User: A tryptophan sits in a loop among charged residues on my target, a DNA-binding MarR family transcriptional regulator from Actinomycetes. What would suit that surface in a 65-residue minibinder?

Target: MTANSAWEALMAAHATLSREFATQDTWRELSRREYDAVYTLSKCPAPISVSELHRHVLLSQPALSRLVDRLVERGLVQRSADPGDGRVVLVSLTDHGRDTQRHVGRQHARNVARAVTSRLSPEELGQLEALCRKLALRTSA

Starting binder: MSKEEALKLGEKKVREIYEEKGAEGLNEKTFYKIRAQLANYLDIQDNEDELYEEFKKIFERIKSQ

Predicted starting complex, target first:
Amino acid sequence: MTANSAWEALMAAHATLSREFATQDTWRELSRREYDAVYTLSKCPAPISVSELHRHVLLSQPALSRLVDRLVERGLVQRSADPGDGRVVLVSLTDHGRDTQRHVGRQHARNVARAVTSRLSPEELGQLEALCRKLALRTSA
Amino acid sequence: MSKEEALKLGEKKVREIYEEKGAEGLNEKTFYKIRAQLANYLDIQDNEDELYEEFKKIFERIKSQ
Repeated sequence: MTANSAWEALMAAHATLSREFATQDTWRELSRREYDAVYTLSKCPAPISVSELHRHVLLSQPALSRLVDRLVERGLVQRSADPGDGRVVLVSLTDHGRDTQRHVGRQHARNVARAVTSRLSPEELGQLEALCRKLALRTSA
Repeated sequence: MSKEEALKLGEKKVREIYEEKGAEGLNEKTFYKIRAQLANYLDIQDNEDELYEEFKKIFERIKSQ
């Protein structure tokens, strides 16, 4: 059926490219999971709770908590108290964490661009983006 | 790739650095770089803590030999 074949093609494309990116020497000292957390924090204008960070990453809450502890220990992430509730712990990037994110992110973006533009025309990339956004659209209850 | 296979690969990479540069080549930068490579080869599961602890033992053992 055309729908199943399209879904399988999307999954295969993602798996193939993800495997290619994972082996590239762009990550420096970050795993992909660590980069996902660091990237998420880089997009936040203010410190957020670990619970809020958890909503944006594909990790169990205990695994995320331990990963954050290691990033704090490495000086990439810092903790602060919520001004509105001193019992709430917030997390944000340090200057070192922001520098690391920018460096890895630029190289990763270049590798993504190279991989996709070698396979697809600009028109096809626009079509791909539009289709994937439609698929990602949340259905309201 | 299994955790055991990833740890074998990690040990090989650490020994290669030690053979070329000695203990001075085994520092925080090389530790995290190799650990990140191994973590990226493994599936998305919650394996990073176990990998970290076991790889750290291998790394320190070779560095101190």

Expert: The structures and binding effects that follow may be plausible, but all are computed, not measured. The starting binder has three helices and no reliably predicted position on the target. Each trial is compared with the best design so far.

User: If we change the binder's Lys33 to Tyr and Glu53 to Gln, do we lose affinity?

Expert: Yes, predicted affinity falls. The changes remove a positive charge from helix 2 and a negative one from helix 3. Neither version docks convincingly, so no particular contact explains the loss.

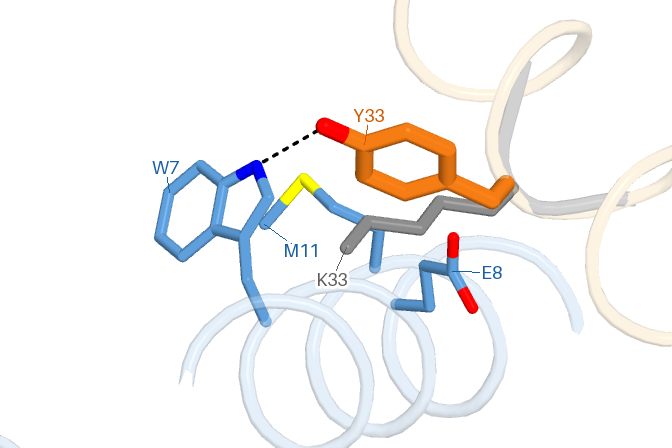
Lys33 to Tyr near target Trp7, Glu8 and Met11, with the old binder overlaid on the new pose, the old side chain gray, the new orange and target residues blue. Each close-up shows one of several predicted models, with close polar atoms joined by dashes; the text follows the consensus of the predictions, so the two can differ.

User: If we changed Lys33 to Asn and Asp49 to Asn, should we expect improvement?

Expert: No, expect a decline. Neutral amides replace charges on helices 2 and 3. Those charges may be useful, but the binder's placement remains too uncertain to tell.

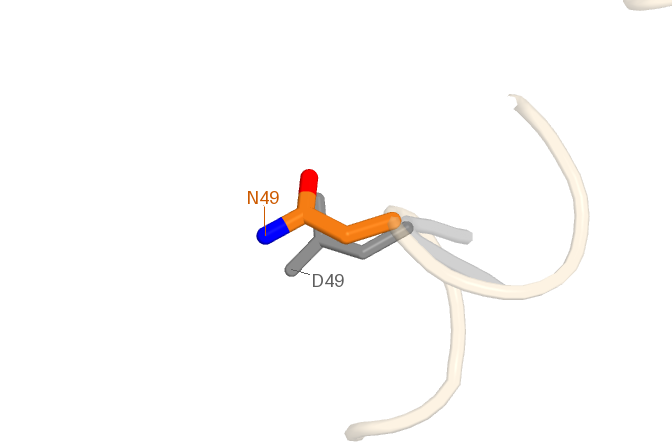
Asp49 to Asn, with the old binder overlaid on the new pose and no target residue close enough to draw.

User: Is Tyr32 to Glu with Glu48 to Gln neutral for binding?

Expert: Yes, it is predicted to be about neutral. Helix 2 trades a ring for an acid while helix 3 loses an acid. No clear binding mode emerges, and the starting design stays.

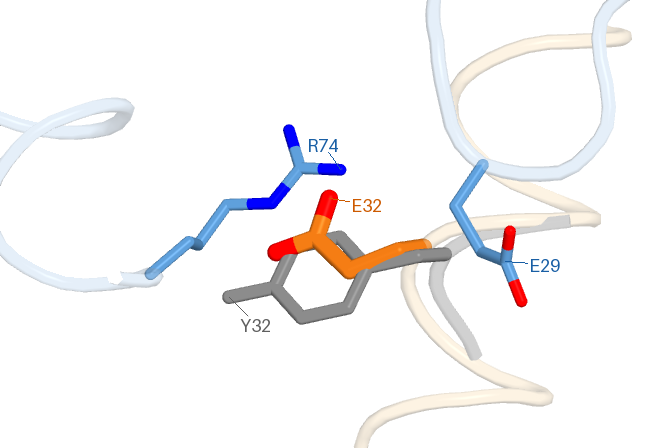
Tyr32 to Glu beside target Glu29 and Arg74.

User: True or false: Ala36 to Leu with Tyr52 to Val strengthens binding.

Expert: False; modelled binding gets weaker. Leucine adds bulk to helix 2, while valine removes a ring from helix 3 and generally suits helices poorly. Either could matter, but there are no trustworthy contacts to judge by.

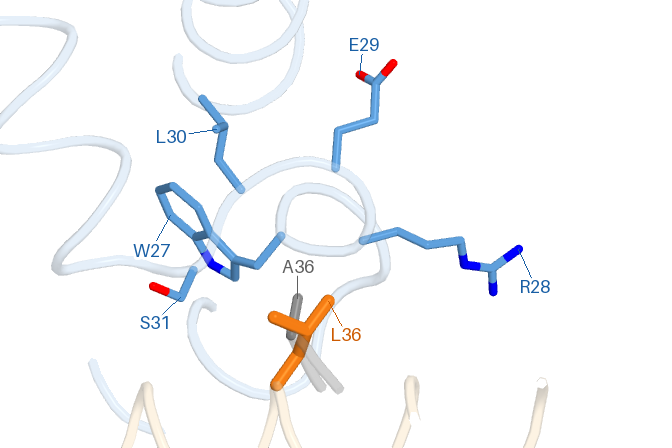
Ala36 to Leu beside the target loop from Trp27 to Ser31.

User: Do we lose affinity with Tyr41 to Phe and Asp46 to Glu?

Expert: Yes, computed affinity drops. Both changes are conservative, removing a hydroxyl on helix 2 and lengthening an acid on helix 3. With the docking unresolved, the cause is unclear.

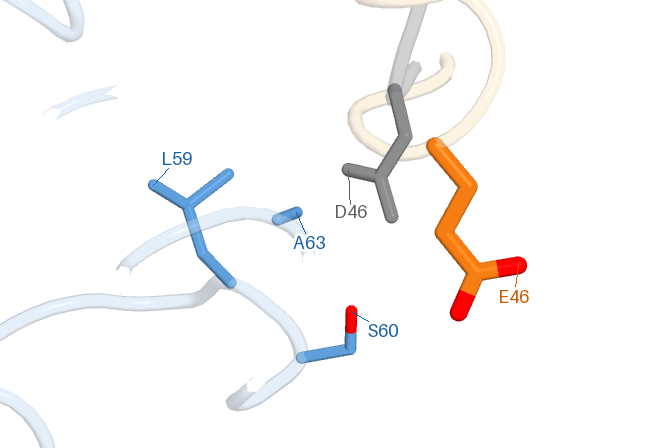
Asp46 to Glu near target Leu59, Ser60 and Ala63.

User: Should Asn40 to Tyr with Asp49 to Lys improve the binder?

Expert: No, a decline is expected. Helix 2 gains a large ring and a charge on helix 3 is reversed, still without a dependable interface to interpret.

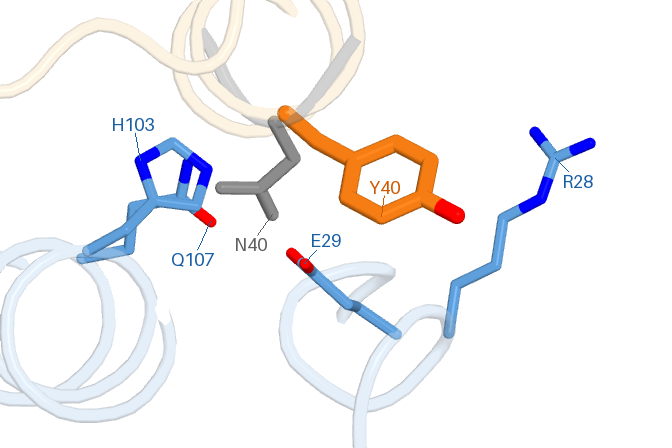
Asn40 to Tyr near target Arg28, Glu29, His103 and Gln107, with the old binder overlaid on the new pose.

User: Is changing Glu48 to Pro and Glu53 to Arg neutral?

Expert: No, it is predicted to be detrimental. Helix 3 loses acids and gains a proline, which can disrupt a helix. The placement is again uncertain, and the starting binder remains the best design so far.

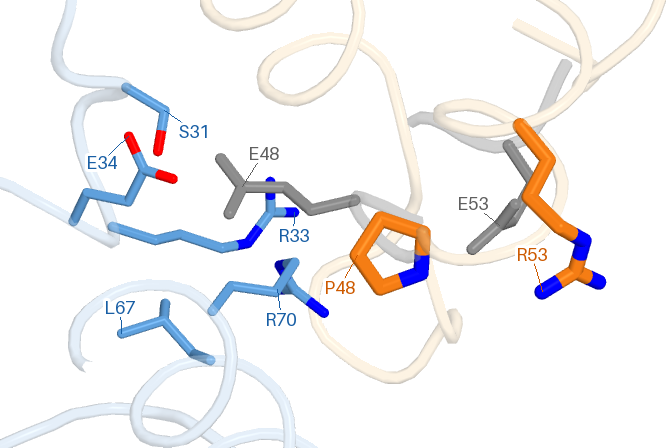
Glu48 to Pro and Glu53 to Arg near target Ser31, Arg33, Glu34, Leu67 and Arg70.

User: True or false: Tyr32 to Gln with Asn40 to His strengthens binding.

Expert: True, predicted binding improves, and the binder now takes a defined position. On helix 2, Gln32 rests against the target's Glu29 and Arg74. His40 nestles among target Ala22, Trp27, Ser31 and Arg32 and hydrogen bonds to the backbone of Leu30.

Histidine's compact ring can both pack and hydrogen bond, which plausibly suits this loop, while neutral glutamine can lie between opposite charges. The trial does not separate their contributions, and both are carried forward.

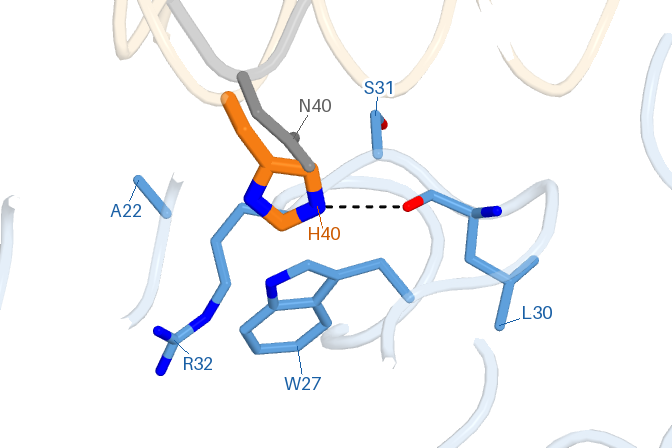
Asn40 to His among target Ala22, Trp27, Leu30, Ser31 and Arg32.

User: If we change Tyr41 to Asp and Tyr52 to Asn, do we lose affinity?

Expert: Yes, predicted affinity falls sharply, and the docking becomes uncertain again. The binder's Tyr41 only grazes target Ala22, whereas Tyr52 lies against target Arg70. Aromatic rings pair well with arginine's flat charged group, so losing Tyr52 is a plausible cause, though the new acid at 41 may also hurt.

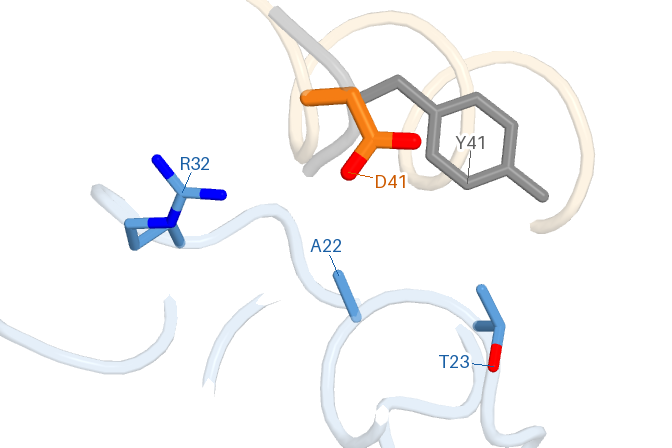
Tyr41 to Asp near target Ala22, Thr23 and Arg32.

User: Should we expect improvement from Tyr41 to Gln with Asp46 to Glu?

Expert: Yes, improvement is expected, and both changes are kept. Asp46 only brushes target Leu59, Ser60 and Ala63, but the longer Glu46 forms a salt bridge with target Arg33. The binder's Gln45 also gains a backbone hydrogen bond to that arginine. Gln41 makes no lasting contact, and binder Asp49 stops packing against target Arg66.

The extra reach looks useful, but Asp46 to Glu also appears in an earlier losing pair, so any benefit may depend on the residue at 41 or on the binder already being seated.

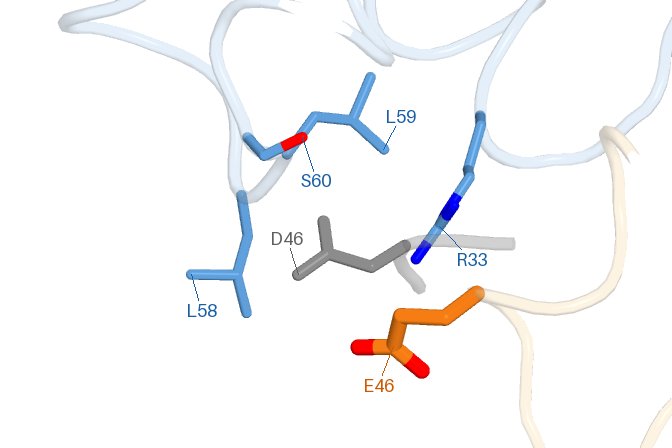
Asp46 to Glu with target Arg33, Leu58, Leu59 and Ser60.

User: Is Ile44 to Asp with Gln45 to Ala neutral for binding?

Expert: No, it is strongly detrimental in the prediction. Position 44, in the loop before helix 3, goes from no stable contact to skimming target Arg33. Ala45 packs against Arg33 in place of the backbone hydrogen bond, and Glu46 loses its salt bridge.

There are gains too: His40 hydrogen bonds to the backbone of target Arg32, Glu46 bonds to target Ser60, and Asp49 packs against target Arg66. New contacts alone do not make a better design.

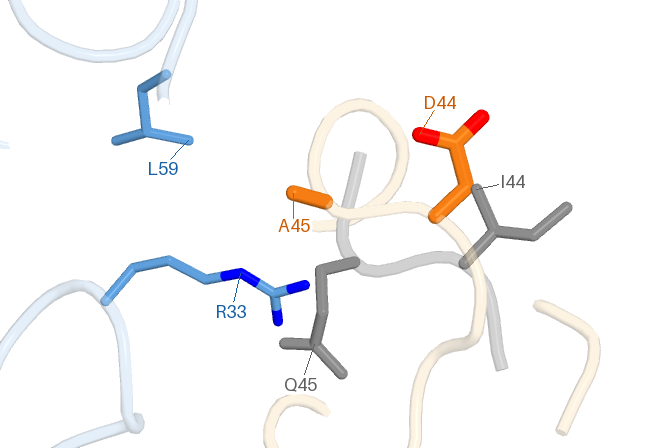
Gln45 to Ala and Ile44 to Asp near target Arg33 and Leu59.

User: True or false: Tyr18 to Lys with Gln45 to Ala strengthens binding.

Expert: False; computed binding is much weaker, with no clear placement left. Tyr18, on helix 1, has no persistent target contact to lose, while Gln45 has its backbone bond to target Arg33. Suspicion falls on Ala45, shared with the previous trial, but neither trial isolates it.

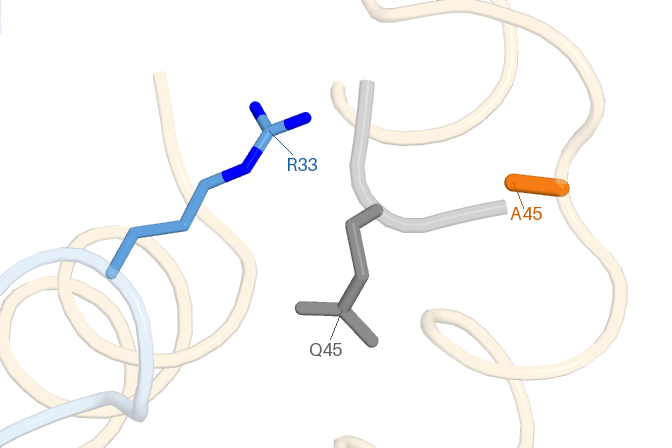
Gln45 to Ala near target Arg33, with the variant overlaid on the earlier pose.

User: Do we lose affinity with Lys3 to Leu and Gln45 to Ala?

Expert: No, predicted affinity is about the same, and the best design so far stands. Position 3 on helix 1 stays off the interface. Ala45 only grazes target Arg33, and both the backbone bond and Glu46's salt bridge disappear, while binder Lys29 comes to rest on target Glu29.

Those Arg33 bonds are thus dispensable here, so their loss alone probably cannot explain the previous two results.

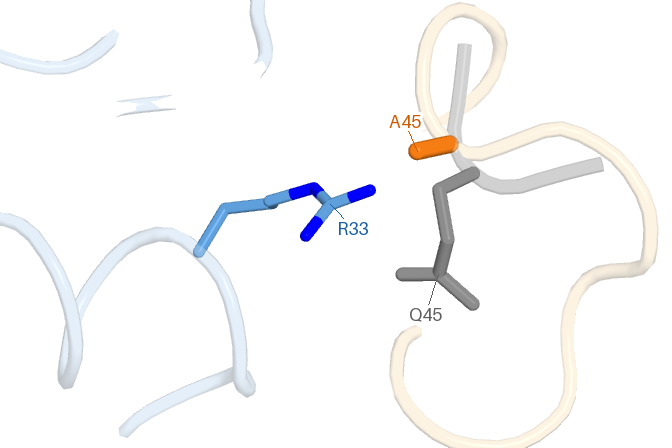
Gln45 to Ala beside target Arg33.

User: If we introduced Gln32 to Trp and Ala39 to Gln, should the binder improve?

Expert: No, expect a decline. Trp32 meets the same target residues as glutamine, Glu29 and Arg74, and Gln39 turns a light touch on target Ser31 into packing. Asp49 also gains packing against target Arg66. However, Gln45 and Glu46 lose their bonds to target Arg33, and Glu53 loses its salt bridge with target Arg70. Added bulk on helix 2 may shift helix 3 against its partners.

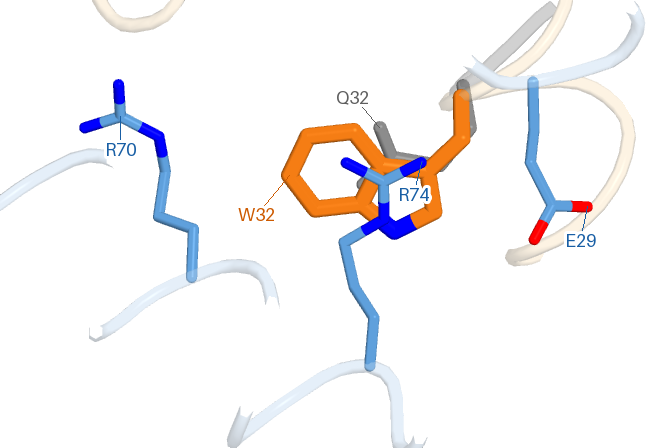
Gln32 to Trp with target Glu29, Arg70 and Arg74.

User: Is Arg35 to Lys with His40 to Val neutral?

Expert: No, modelled binding suffers greatly and the docking becomes unreliable. Arg35, on helix 2, forms a salt bridge with target Glu34 and a hydrogen bond to the backbone of target Glu29. Lysine keeps the charge but lacks the forked tip that helps span such partners. Valine has neither the ring nor the side-chain hydrogen bonding of His40. Either loss could be responsible.

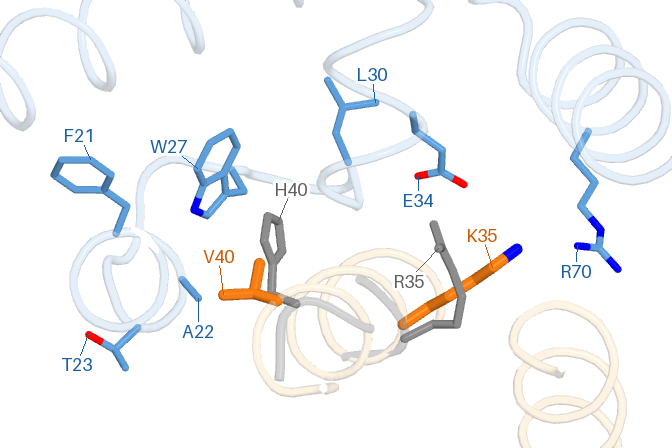
His40 to Val and Arg35 to Lys, overlaid on the earlier pose, near target residues including Ala22, Trp27, Leu30 and Glu34.

User: True or false: Asp49 to Ile with Glu53 to Gln strengthens binding.

Expert: False; predicted binding gets far weaker, and the binder has no settled position. Beforehand, Asp49 forms salt bridges with target Arg66 and Arg70, and Glu53 with Arg70. Neither replacement is charged, which suggests that this positive patch needs acid opposite it.

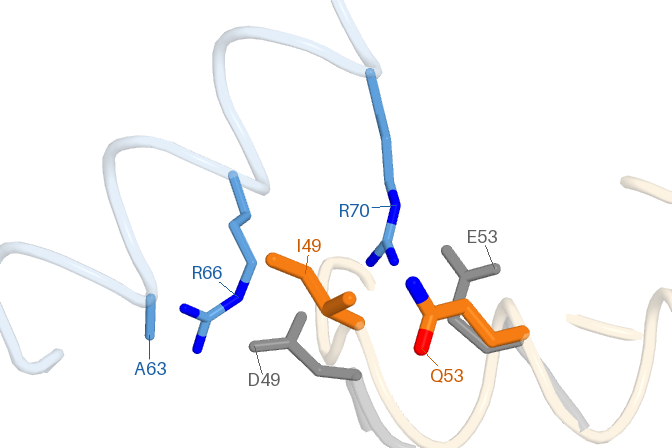
Asp49 to Ile and Glu53 to Gln, overlaid on the earlier pose, with target Ala63, Arg66 and Arg70.

User: If we change His40 to Tyr and Glu48 to Pro, do we lose affinity?

Expert: Yes, expected affinity drops steeply, leaving no convincing complex. Tyrosine may be too long for histidine's niche beside target Trp27. Glu48 hydrogen bonds to target Ser31 and leans on Arg33, despite lying near the like-charged Glu34; proline cannot make that bond and may distort helix 3. The two effects cannot be separated.

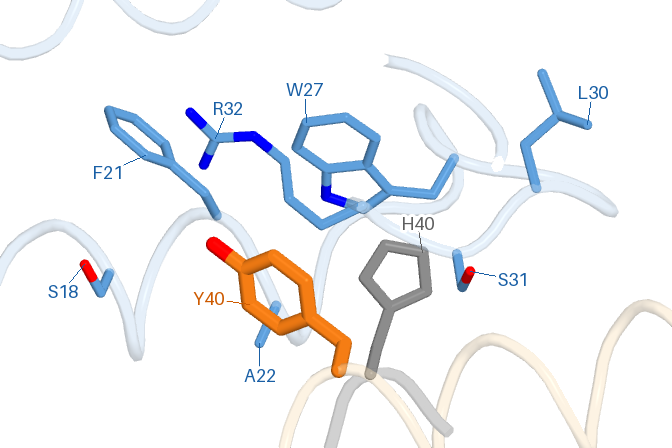
His40 to Tyr among target residues including Ala22, Trp27, Leu30, Ser31 and Arg32.

User: Should Lys33 to Arg with Glu48 to Gly improve the binder?

Expert: No, expect a large decline and an uncertain placement. The binder's Lys33 forms a salt bridge with target Asp25, which arginine could in principle keep. Glycine removes the side chain that meets target Ser31 and Arg33 and tends to loosen helices, making it the likelier, though unproven, cause.

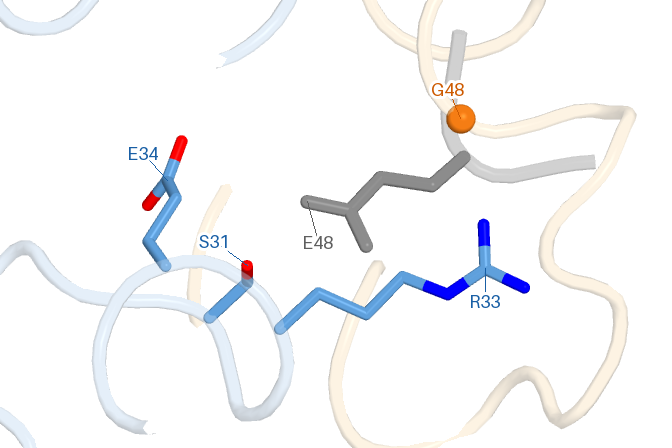
Glu48 to Gly, overlaid on the earlier pose, near target Ser31, Arg33 and Glu34.

User: Is Tyr18 to Lys with Ile44 to Asp neutral for binding?

Expert: No, it is predicted to be beneficial, and both changes are kept. Neither the helix 1 position nor the loop position holds a target contact before or after, so contacts do not explain the gain. Each change fares much worse when paired with Gln45 to Ala, which suggests that their effects depend on the surrounding sequence.

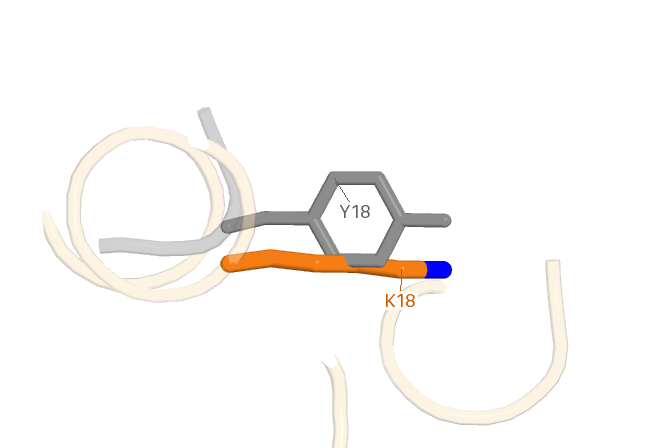
Tyr18 to Lys, with no target residue near enough to draw.

User: Which design is best overall?

Expert: The one from that last trial, which is predicted to bind far better than the start, through a confidently modelled interface. It carries Tyr18 to Lys, Tyr32 to Gln, Asn40 to His, Tyr41 to Gln, Ile44 to Asp and Asp46 to Glu.

Final binder: MSKEEALKLGEKKVREIKEEKGAEGLNEKTFQKIRAQLAHQLDDQENEDELYEEFKKIFERIKSQ

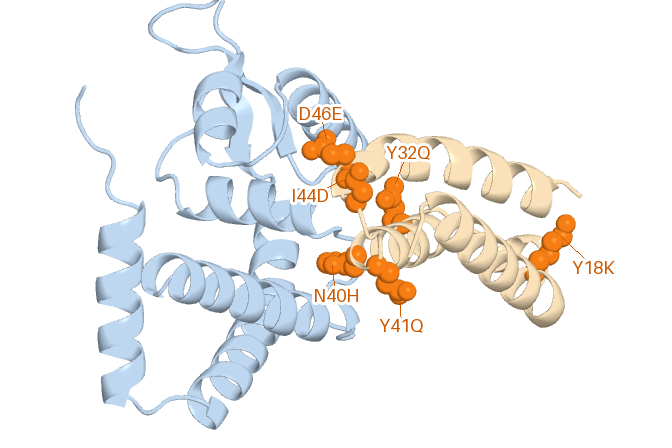
The final complex, with the target pale blue, the binder pale orange and side chains that differ from the start as orange spheres.

User: What does this target want from a binder?

Expert: On helix 2, the predictions favor a compact fit along the target's Trp27 loop. That means histidine at 40 to pack and hydrogen bond, glutamine at 32, a small alanine at 36 against target Glu29 and Leu30, and arginine at 35 to reach target Glu34 and the loop backbone.

On helix 3, they favor acids facing the target's arginines: Asp49 and Glu53 toward the Arg66 and Arg70 patch, with the ring of Tyr52 against Arg70. Binder Glu48 engages target Ser31 and Arg33, while Gln45 and Glu46 add bonds to Arg33 that appear more expendable.

Because the changes come in pairs, these preferences are inferences. They argue against neutralizing the acids at 49 and 53 together, adding bulk at both 32 and 39, giving up the ring at 52, or placing valine or tyrosine at 40 and proline or glycine at 48.